The surface covered by this nanobody was a patch of strands and loops, bordered by helical residues, on a cyclic diguanosine monophosphate-binding protein from Shewanella. It mixed exposed hydrophobic side chains with charged ones.

Target sequence: MKDKALVIDERRHFSRILFAASASIHQGENQWQTTILDLSLNGALVEEPVRFSHTGEPITLSFTLQGSDIELQMETELVHQRNHQLGLKCNIIDVDSISHLKRIVELNLGDASILNRELALFVEKHHSAD

Starting nanobody: QVQLVESGGGLVQPGGSLRLSCAASGFSISGYAKGWYRQAPGKQRELVARFSTLGLINYADSVKGRFTISGDNAKNTVYLQMNSLKPEDTAVYYCNAQERPIDFSYPAPQYWGQGTQVTVSS

A model of the two together, with the target as the first chain:
Amino acid sequence: MKDKALVIDERRHFSRILFAASASIHQGENQWQTTILDLSLNGALVEEPVRFSHTGEPITLSFTLQGSDIELQMETELVHQRNHQLGLKCNIIDVDSISHLKRIVELNLGDASILNRELALFVEKHHSAD
Amino acid sequence: QVQLVESGGGLVQPGGSLRLSCAASGFSISGYAKGWYRQAPGKQRELVARFSTLGLINYADSVKGRFTISGDNAKNTVYLQMNSLKPEDTAVYYCNAQERPIDFSYPAPQYWGQGTQVTVSS
Repeated sequence: MKDKALVIDERRHFSRILFAASASIHQGENQWQTTILDLSLNGALVEEPVRFSHTGEPITLSFTLQGSDIELQMETELVHQRNHQLGLKCNIIDVDSISHLKRIVELNLGDASILNRELALFVEKHHSAD
Repeated sequence: QVQLVESGGGLVQPGGSLRLSCAASGFSISGYAKGWYRQAPGKQRELVARFSTLGLINYADSVKGRFTISGDNAKNTVYLQMNSLKPEDTAVYYCNAQERPIDFSYPAPQYWGQGTQVTVSS
């Protein structure tokens, strides 16, 4: 199954939860539009926005489920910035957002061993943050 | 050795079609994000089409509806079908692959091909 496109076509069967690759990031009073390049339970890779300037404050990543008004948010830490890409590590995510994100990853990844490694790290990080 | 080798570029008339191929060696492309960027003379390299490791497809606005990215994991290859080509599509097209990091604590390694020239001209 190489065709894992996240596009909804009214004439097709829907086998995956879709989300919009268009996203926004928010840091302090600043907001930028971006594109999600990749996504995991523990963070995201996004395109560096035009005129992005990092202040060291947390970055909130927001994006929506395709075909709905449901918005997912994660509070992240910028962990790398290179090649016009931002690596965002998830530090805080609410219960609804993580539930949707887990479903997105499960449906699109197709390899339980990879998902299990992501889940283990997610659980470890949030327990150690007591 | 990780290598990406593009092929399928060439000269084509406006309205024509080309299919680019990117063959990967030294790793399995199925576990990677992969796709195509392009660079026209005097311009910055820009995204054309890309699969994330989750299969999310991103297209540049300028190519939506005309270009289609696909892949064949058994052949360790990713393709770009380019239809309704325009002179503006003239560029060197580069294949890219990037590892899926578990938590993005480190930059995921990226790999680039050498590029293949696409020229759209009457």

All structures and effects on binding were computed, and none was measured. Numbering is sequential along each chain rather than by an antibody scheme, and residues belong to the nanobody unless marked as the target's. At the start, CDR2 and CDR3 met around target D38. Each trial was built on the parent sequence, meaning the best design up to that point.

The first trial was S52R/I57V, in CDR2. S52 rested against target D38, while I57 had no consistent partner. Grafting the pair onto the parent sequence loosened its predicted grip, and the variant could not be placed reliably. Arginine beside an aspartate looks attractive, but it may have been too long for the space. The valine's share could not be separated out.

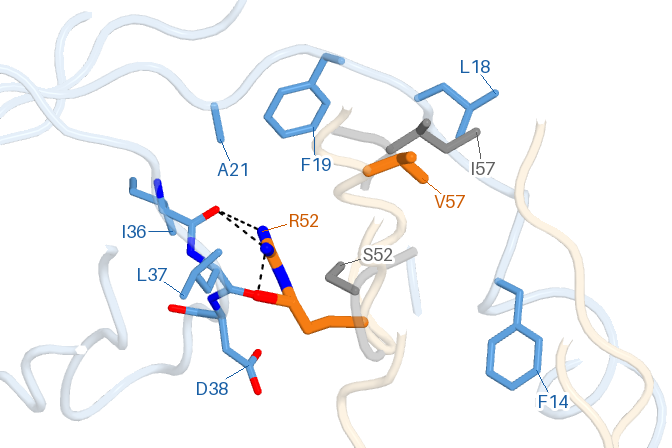
S52R/I57V near target F19, L37 and D38, with old side chains in gray, new ones in orange and target residues in blue. Dashes in these pictures mark polar contacts in a single prediction; the text counts only contacts that most of the models share.

D103V changed a CDR3 aspartate that lay against L121 on a target helix. In predicted binding, it underperformed the parent sequence. No dependable pose emerged, and the old contact did not explain the loss, since valine would ordinarily suit a leucine neighbour.

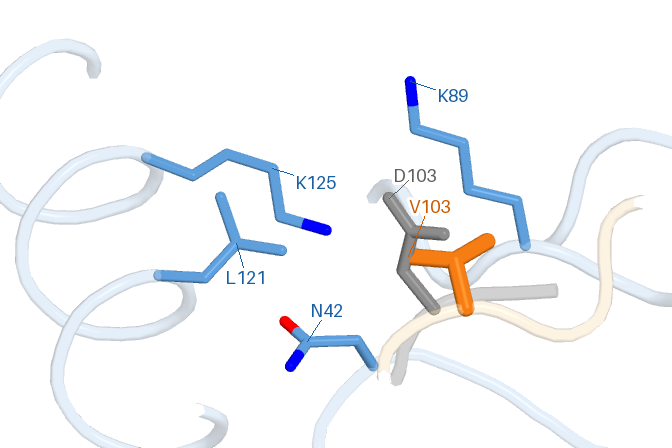
D103V with target N42, K89, L121 and K125.

Next came R100F/Q110D, in CDR3. R100 formed salt bridges with target D38 and E118, hydrogen-bonded to the backbone of target L39 and touched target L109, whereas Q110 only grazed target N83. The variant was modelled as a compromised binder with no settled orientation. Phenylalanine can make none of those polar bonds, which seemed the likeliest cause, although Q110D may have contributed.

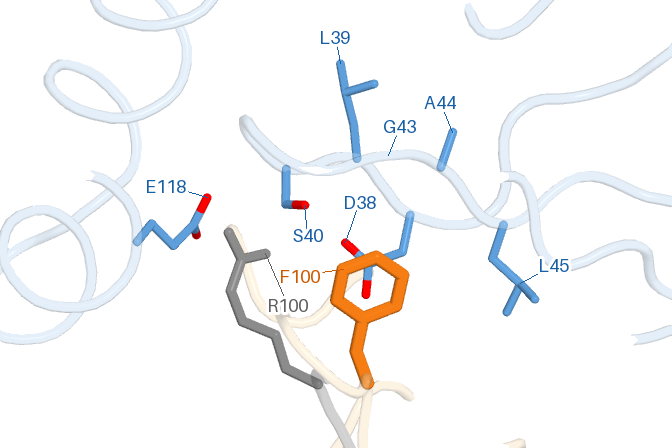
R100F with target D38, L39 and E118.

L54D put an acid in place of a CDR2 leucine that sat among target L39, V105, N108 and L109. The replacement weakened the computed hold on the target and left the pose uncertain. A carboxylate would probably pay heavily for shedding water in such a largely hydrophobic spot.

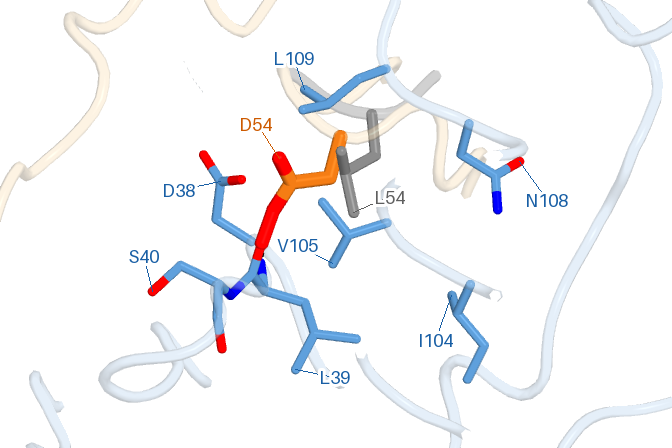
L54D with target L39, V105, N108 and L109.

L54R tried the opposite charge among those same neighbours. It ranked below the parent sequence in predicted binding, again without a trustworthy pose. With both charges disfavoured, the simplest reading was that this patch preferred a nonpolar side chain.

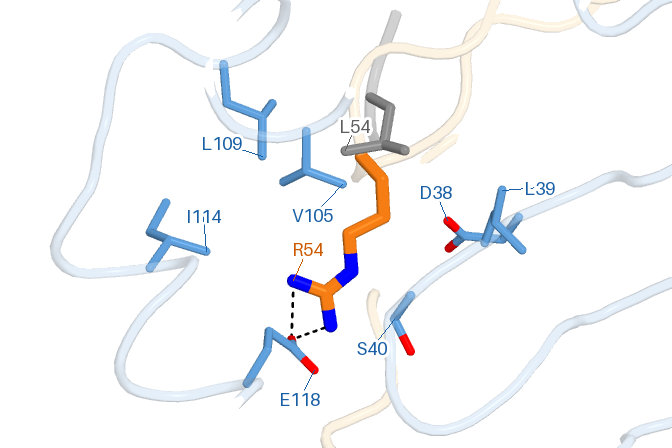
L54R with target L39, V105, L109 and E118.

S52T/P107F altered both loops, where S52 met target D38 and P107 met target H80. In the model, the variant behaved as an improved binder, and both replacements were carried forward. T52 touched target L37 as well as D38, and F107 lay against target R82 and N83. Elsewhere, R50 picked up target L37, L54 target I104 and N58 target T35, while L56 lost target I36 and R100 lost target L109. Threonine adds a methyl group while keeping the hydroxyl, and an aromatic ring can lie along an arginine, so either replacement could have improved the packing.

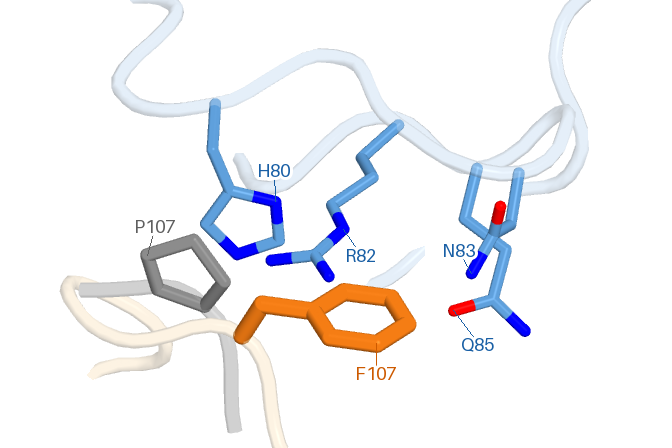
P107F with target H80, R82, N83 and Q85.

T53R/F107S followed. T53 packed against target D38 and hydrogen-bonded to it through both backbone and side chain, and F107 covered target R82 and N83. Together the replacements greatly loosened the predicted grip, and no convincing complex formed. Arginine probably could not reproduce threonine's short-range bonding, and serine gave up the ring's broad surface, but the cost could not be divided between them.

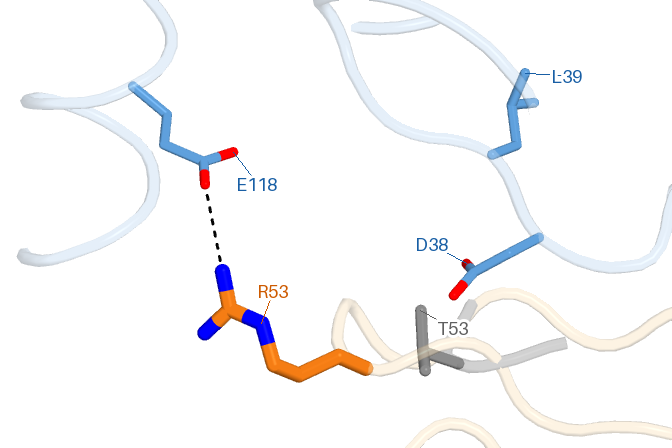
T53R with target D38, L39 and E118.

L54F enlarged the leucine, which now touched target L39, I104 and V105 and made a backbone hydrogen bond to target N108. The variant was predicted to underperform the parent sequence. The ring kept target L39 and V105 and reached target S40 and L101, but lost target I104 and the hydrogen bond. K34 also parted from target F14, and F104 from target S40. Taken with the charged variants, this suggested that position 54 needed leucine's shape as well as its hydrophobicity.

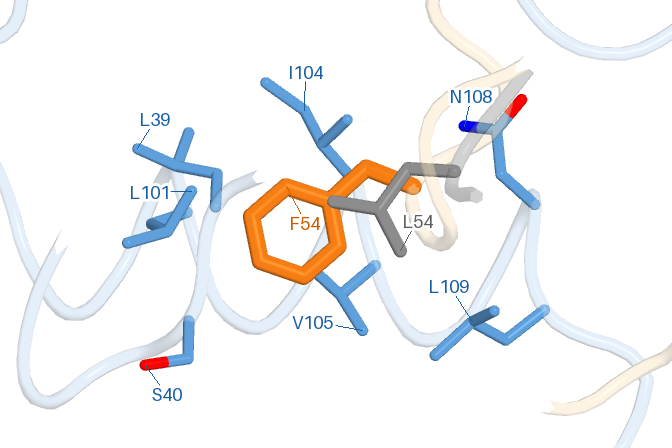
L54F with target L39, S40, L101, I104, V105 and N108.

In K34D/G55A, the CDR1 lysine had leaned on target F14, and the CDR2 glycine had only brushed target I17, L18 and N108. This variant came out as a poorer binder in the prediction, with its placement unresolved. Aspartate lacks lysine's long aliphatic stem, and alanine may have strained a turn that suited glycine, but neither idea was tested alone.

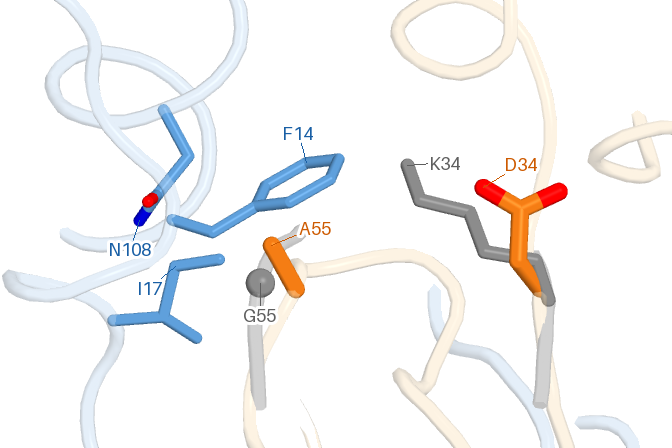
K34D/G55A laid onto the parent sequence's pose, with target F14, I17 and N108.

L56I moved the branch point of a CDR2 side chain that was then touching only target L18. Grafting it onto the parent sequence improved the predicted grip, and it was retained. I56 contacted target L18, F19, A20 and L65. P101 gained target D38 and F104 gained target N42 and G87, while K34 and F51 left target F14 and L54 left target I104. As the two isomers are the same size, the gain probably came from a better fit to these hydrophobic loop residues.

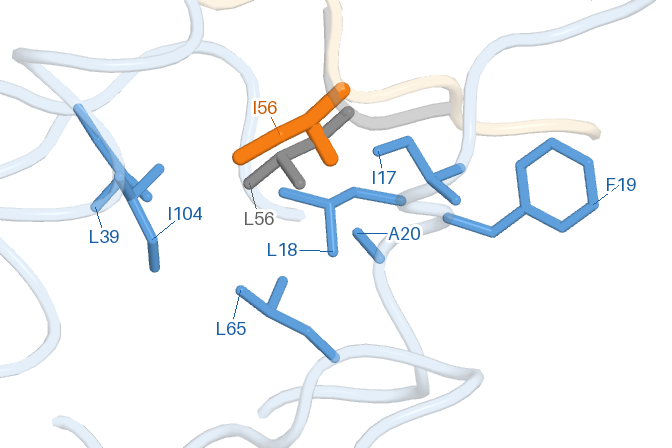
L56I with target L18, F19, A20 and L65.

N58D/P101E introduced an acid into both CDR2 and CDR3. N58 had touched target T35 and hydrogen-bonded to the backbone of target I36, and P101 had rested on target D38. The pair fell far short of the parent sequence in computed binding and gave no reliable pose. E101 may have been repelled by target D38, and aspartate lacks asparagine's hydrogen-bond donor, so either could have been responsible.

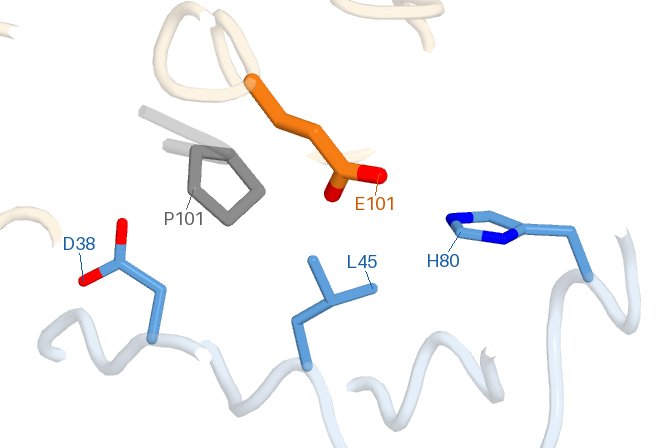
P101E laid onto the parent sequence's pose, with target D38, L45 and H80.

T52V exchanged a hydroxyl for a methyl group on the residue lying against target L37 and D38. The variant was modelled as a severely compromised binder, with no well-defined position on the target. Valine is almost the same shape as threonine, so the hydroxyl appeared to matter, perhaps by keeping the surroundings of target D38 polar. The contacts showed no hydrogen bond from T52 that would explain so large a loss.

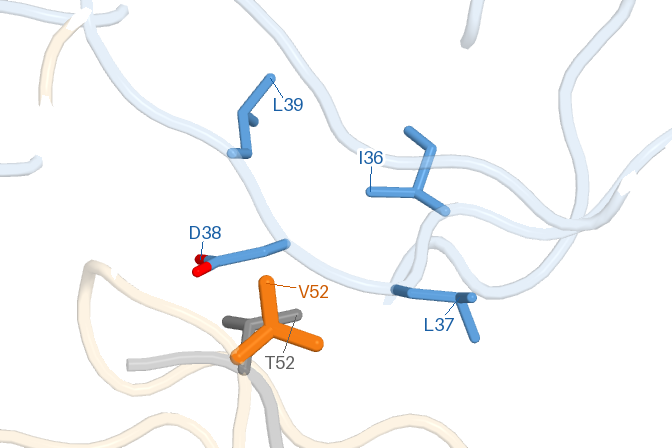
T52V with target I36, L37, D38 and L39.

L54V/F104D changed two hydrophobic residues. L54 sat against target L39, V105 and L109, and F104 in CDR3 lay across target N42, G43, A44, G87 and K89. The expected grip weakened sharply, and the pose became doubtful. Valine may have been too short, and aspartate was probably a poor substitute for a ring lying on flat glycine and alanine surfaces. Their separate effects remained unknown.

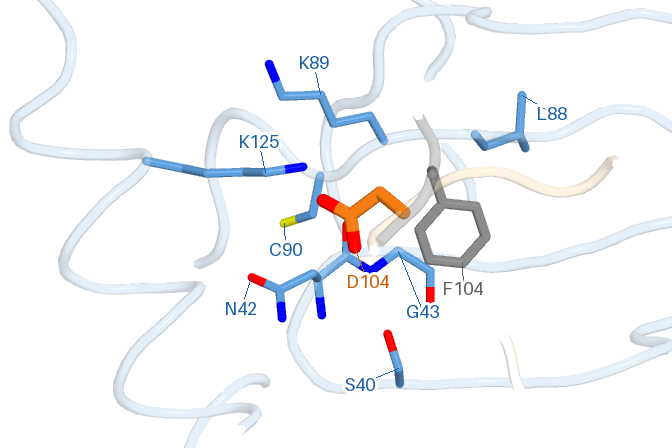
F104D laid onto the parent sequence's pose, with target N42, G43, L88 and K89.

R100Q neutralised the arginine, which at this stage formed a salt bridge with target E118, bonded to the backbone of target L39 and touched target S40. It underperformed the parent sequence by a wide predicted margin and could not be placed with confidence. Glutamine can still donate hydrogen bonds, so polarity alone was apparently insufficient.

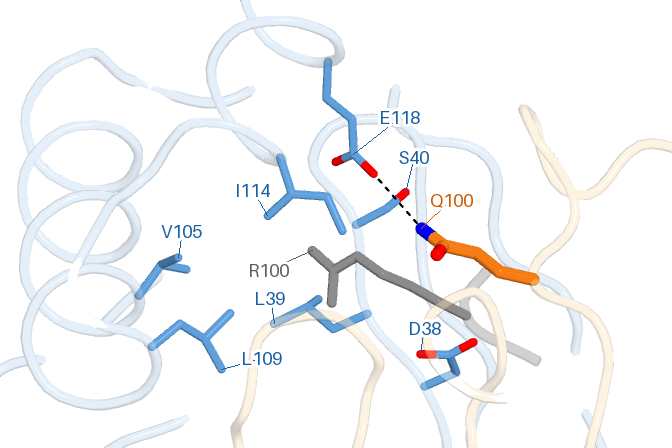
R100Q with target D38, L39, S40 and E118.

R100N offered those same partners a shorter amide. It behaved as a much poorer binder in the calculation, also lacking a credible pose. The phenylalanine, glutamine and asparagine variants were all consistent with a need for arginine's positive charge, its reach, or both.

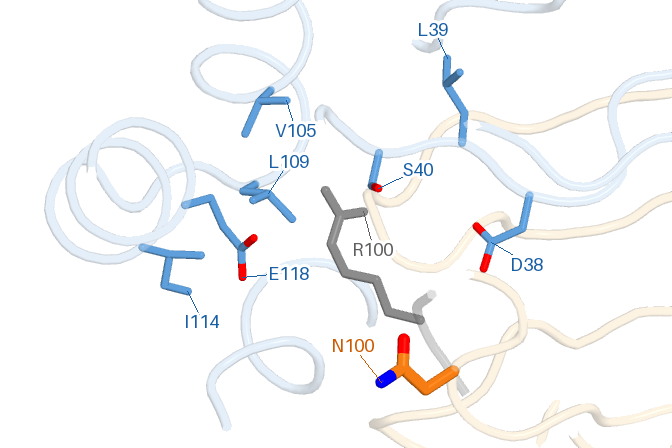
R100N with target D38, L39, S40 and E118.

P101N replaced the CDR3 proline that rested on target D38. The replacement tightened the predicted grip and was kept. N101 traded that contact for a backbone hydrogen bond to target S40. Removing the proline ring frees a backbone NH and relaxes the chain, which may have mattered more than the new side chain. Glutamate would have done the same in the earlier trial, but it brought a negative charge and came with N58D.

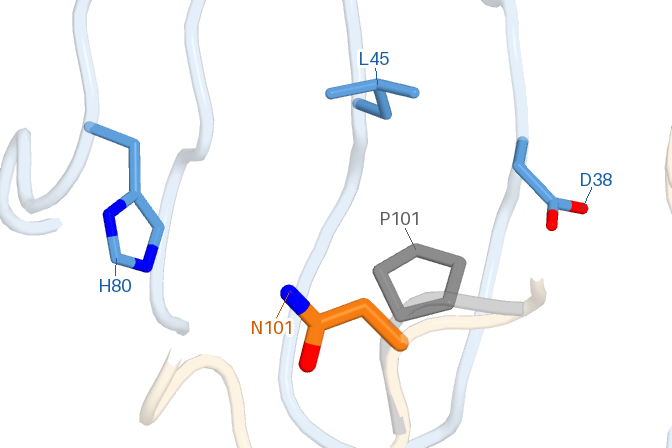
P101N with target D38, L45 and H80.

The best design overall was S52T/L56I/P101N/P107F, which ranked far above the start in predicted binding and had a confidently modelled interface.

Final nanobody: QVQLVESGGGLVQPGGSLRLSCAASGFSISGYAKGWYRQAPGKQRELVARFTTLGIINYADSVKGRFTISGDNAKNTVYLQMNSLKPEDTAVYYCNAQERNIDFSYFAPQYWGQGTQVTVSS

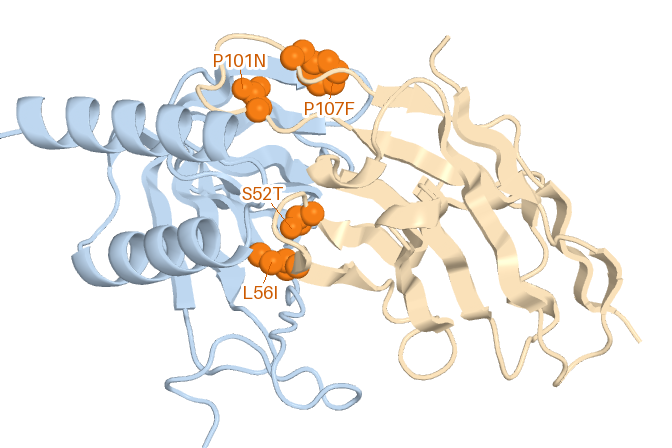
The whole final complex, with the target in pale blue, the nanobody in pale orange and the side chains of S52T/L56I/P101N/P107F as orange spheres.

For this target, the predictions favoured a polar centre flanked by well-fitted hydrophobic side chains. At the centre, they favoured small hydroxyl-bearing residues at 52 and 53 against target L37 and D38, arginine at 100 reaching target E118 and the L39 backbone, and a backbone at 101 and 102 able to bond to target S40 and N42. On the CDR2 flank, they preferred leucine at 54 among target L39, V105 and L109, and isoleucine at 56 against target L18, F19, A20 and L65. On the CDR3 flank, the best model had aromatic rings at 104, over target G43, A44 and G87, and at 107, against target H80, R82 and Q85, though neither was tested alone. The predictions argued against charge or an aromatic ring at 54, valine at 52 or 103, and neutral residues at 100. Less certainly, because they came in pairs, they also disfavoured arginine at 52 or 53 and new acids at 34, 58, 101 or 104.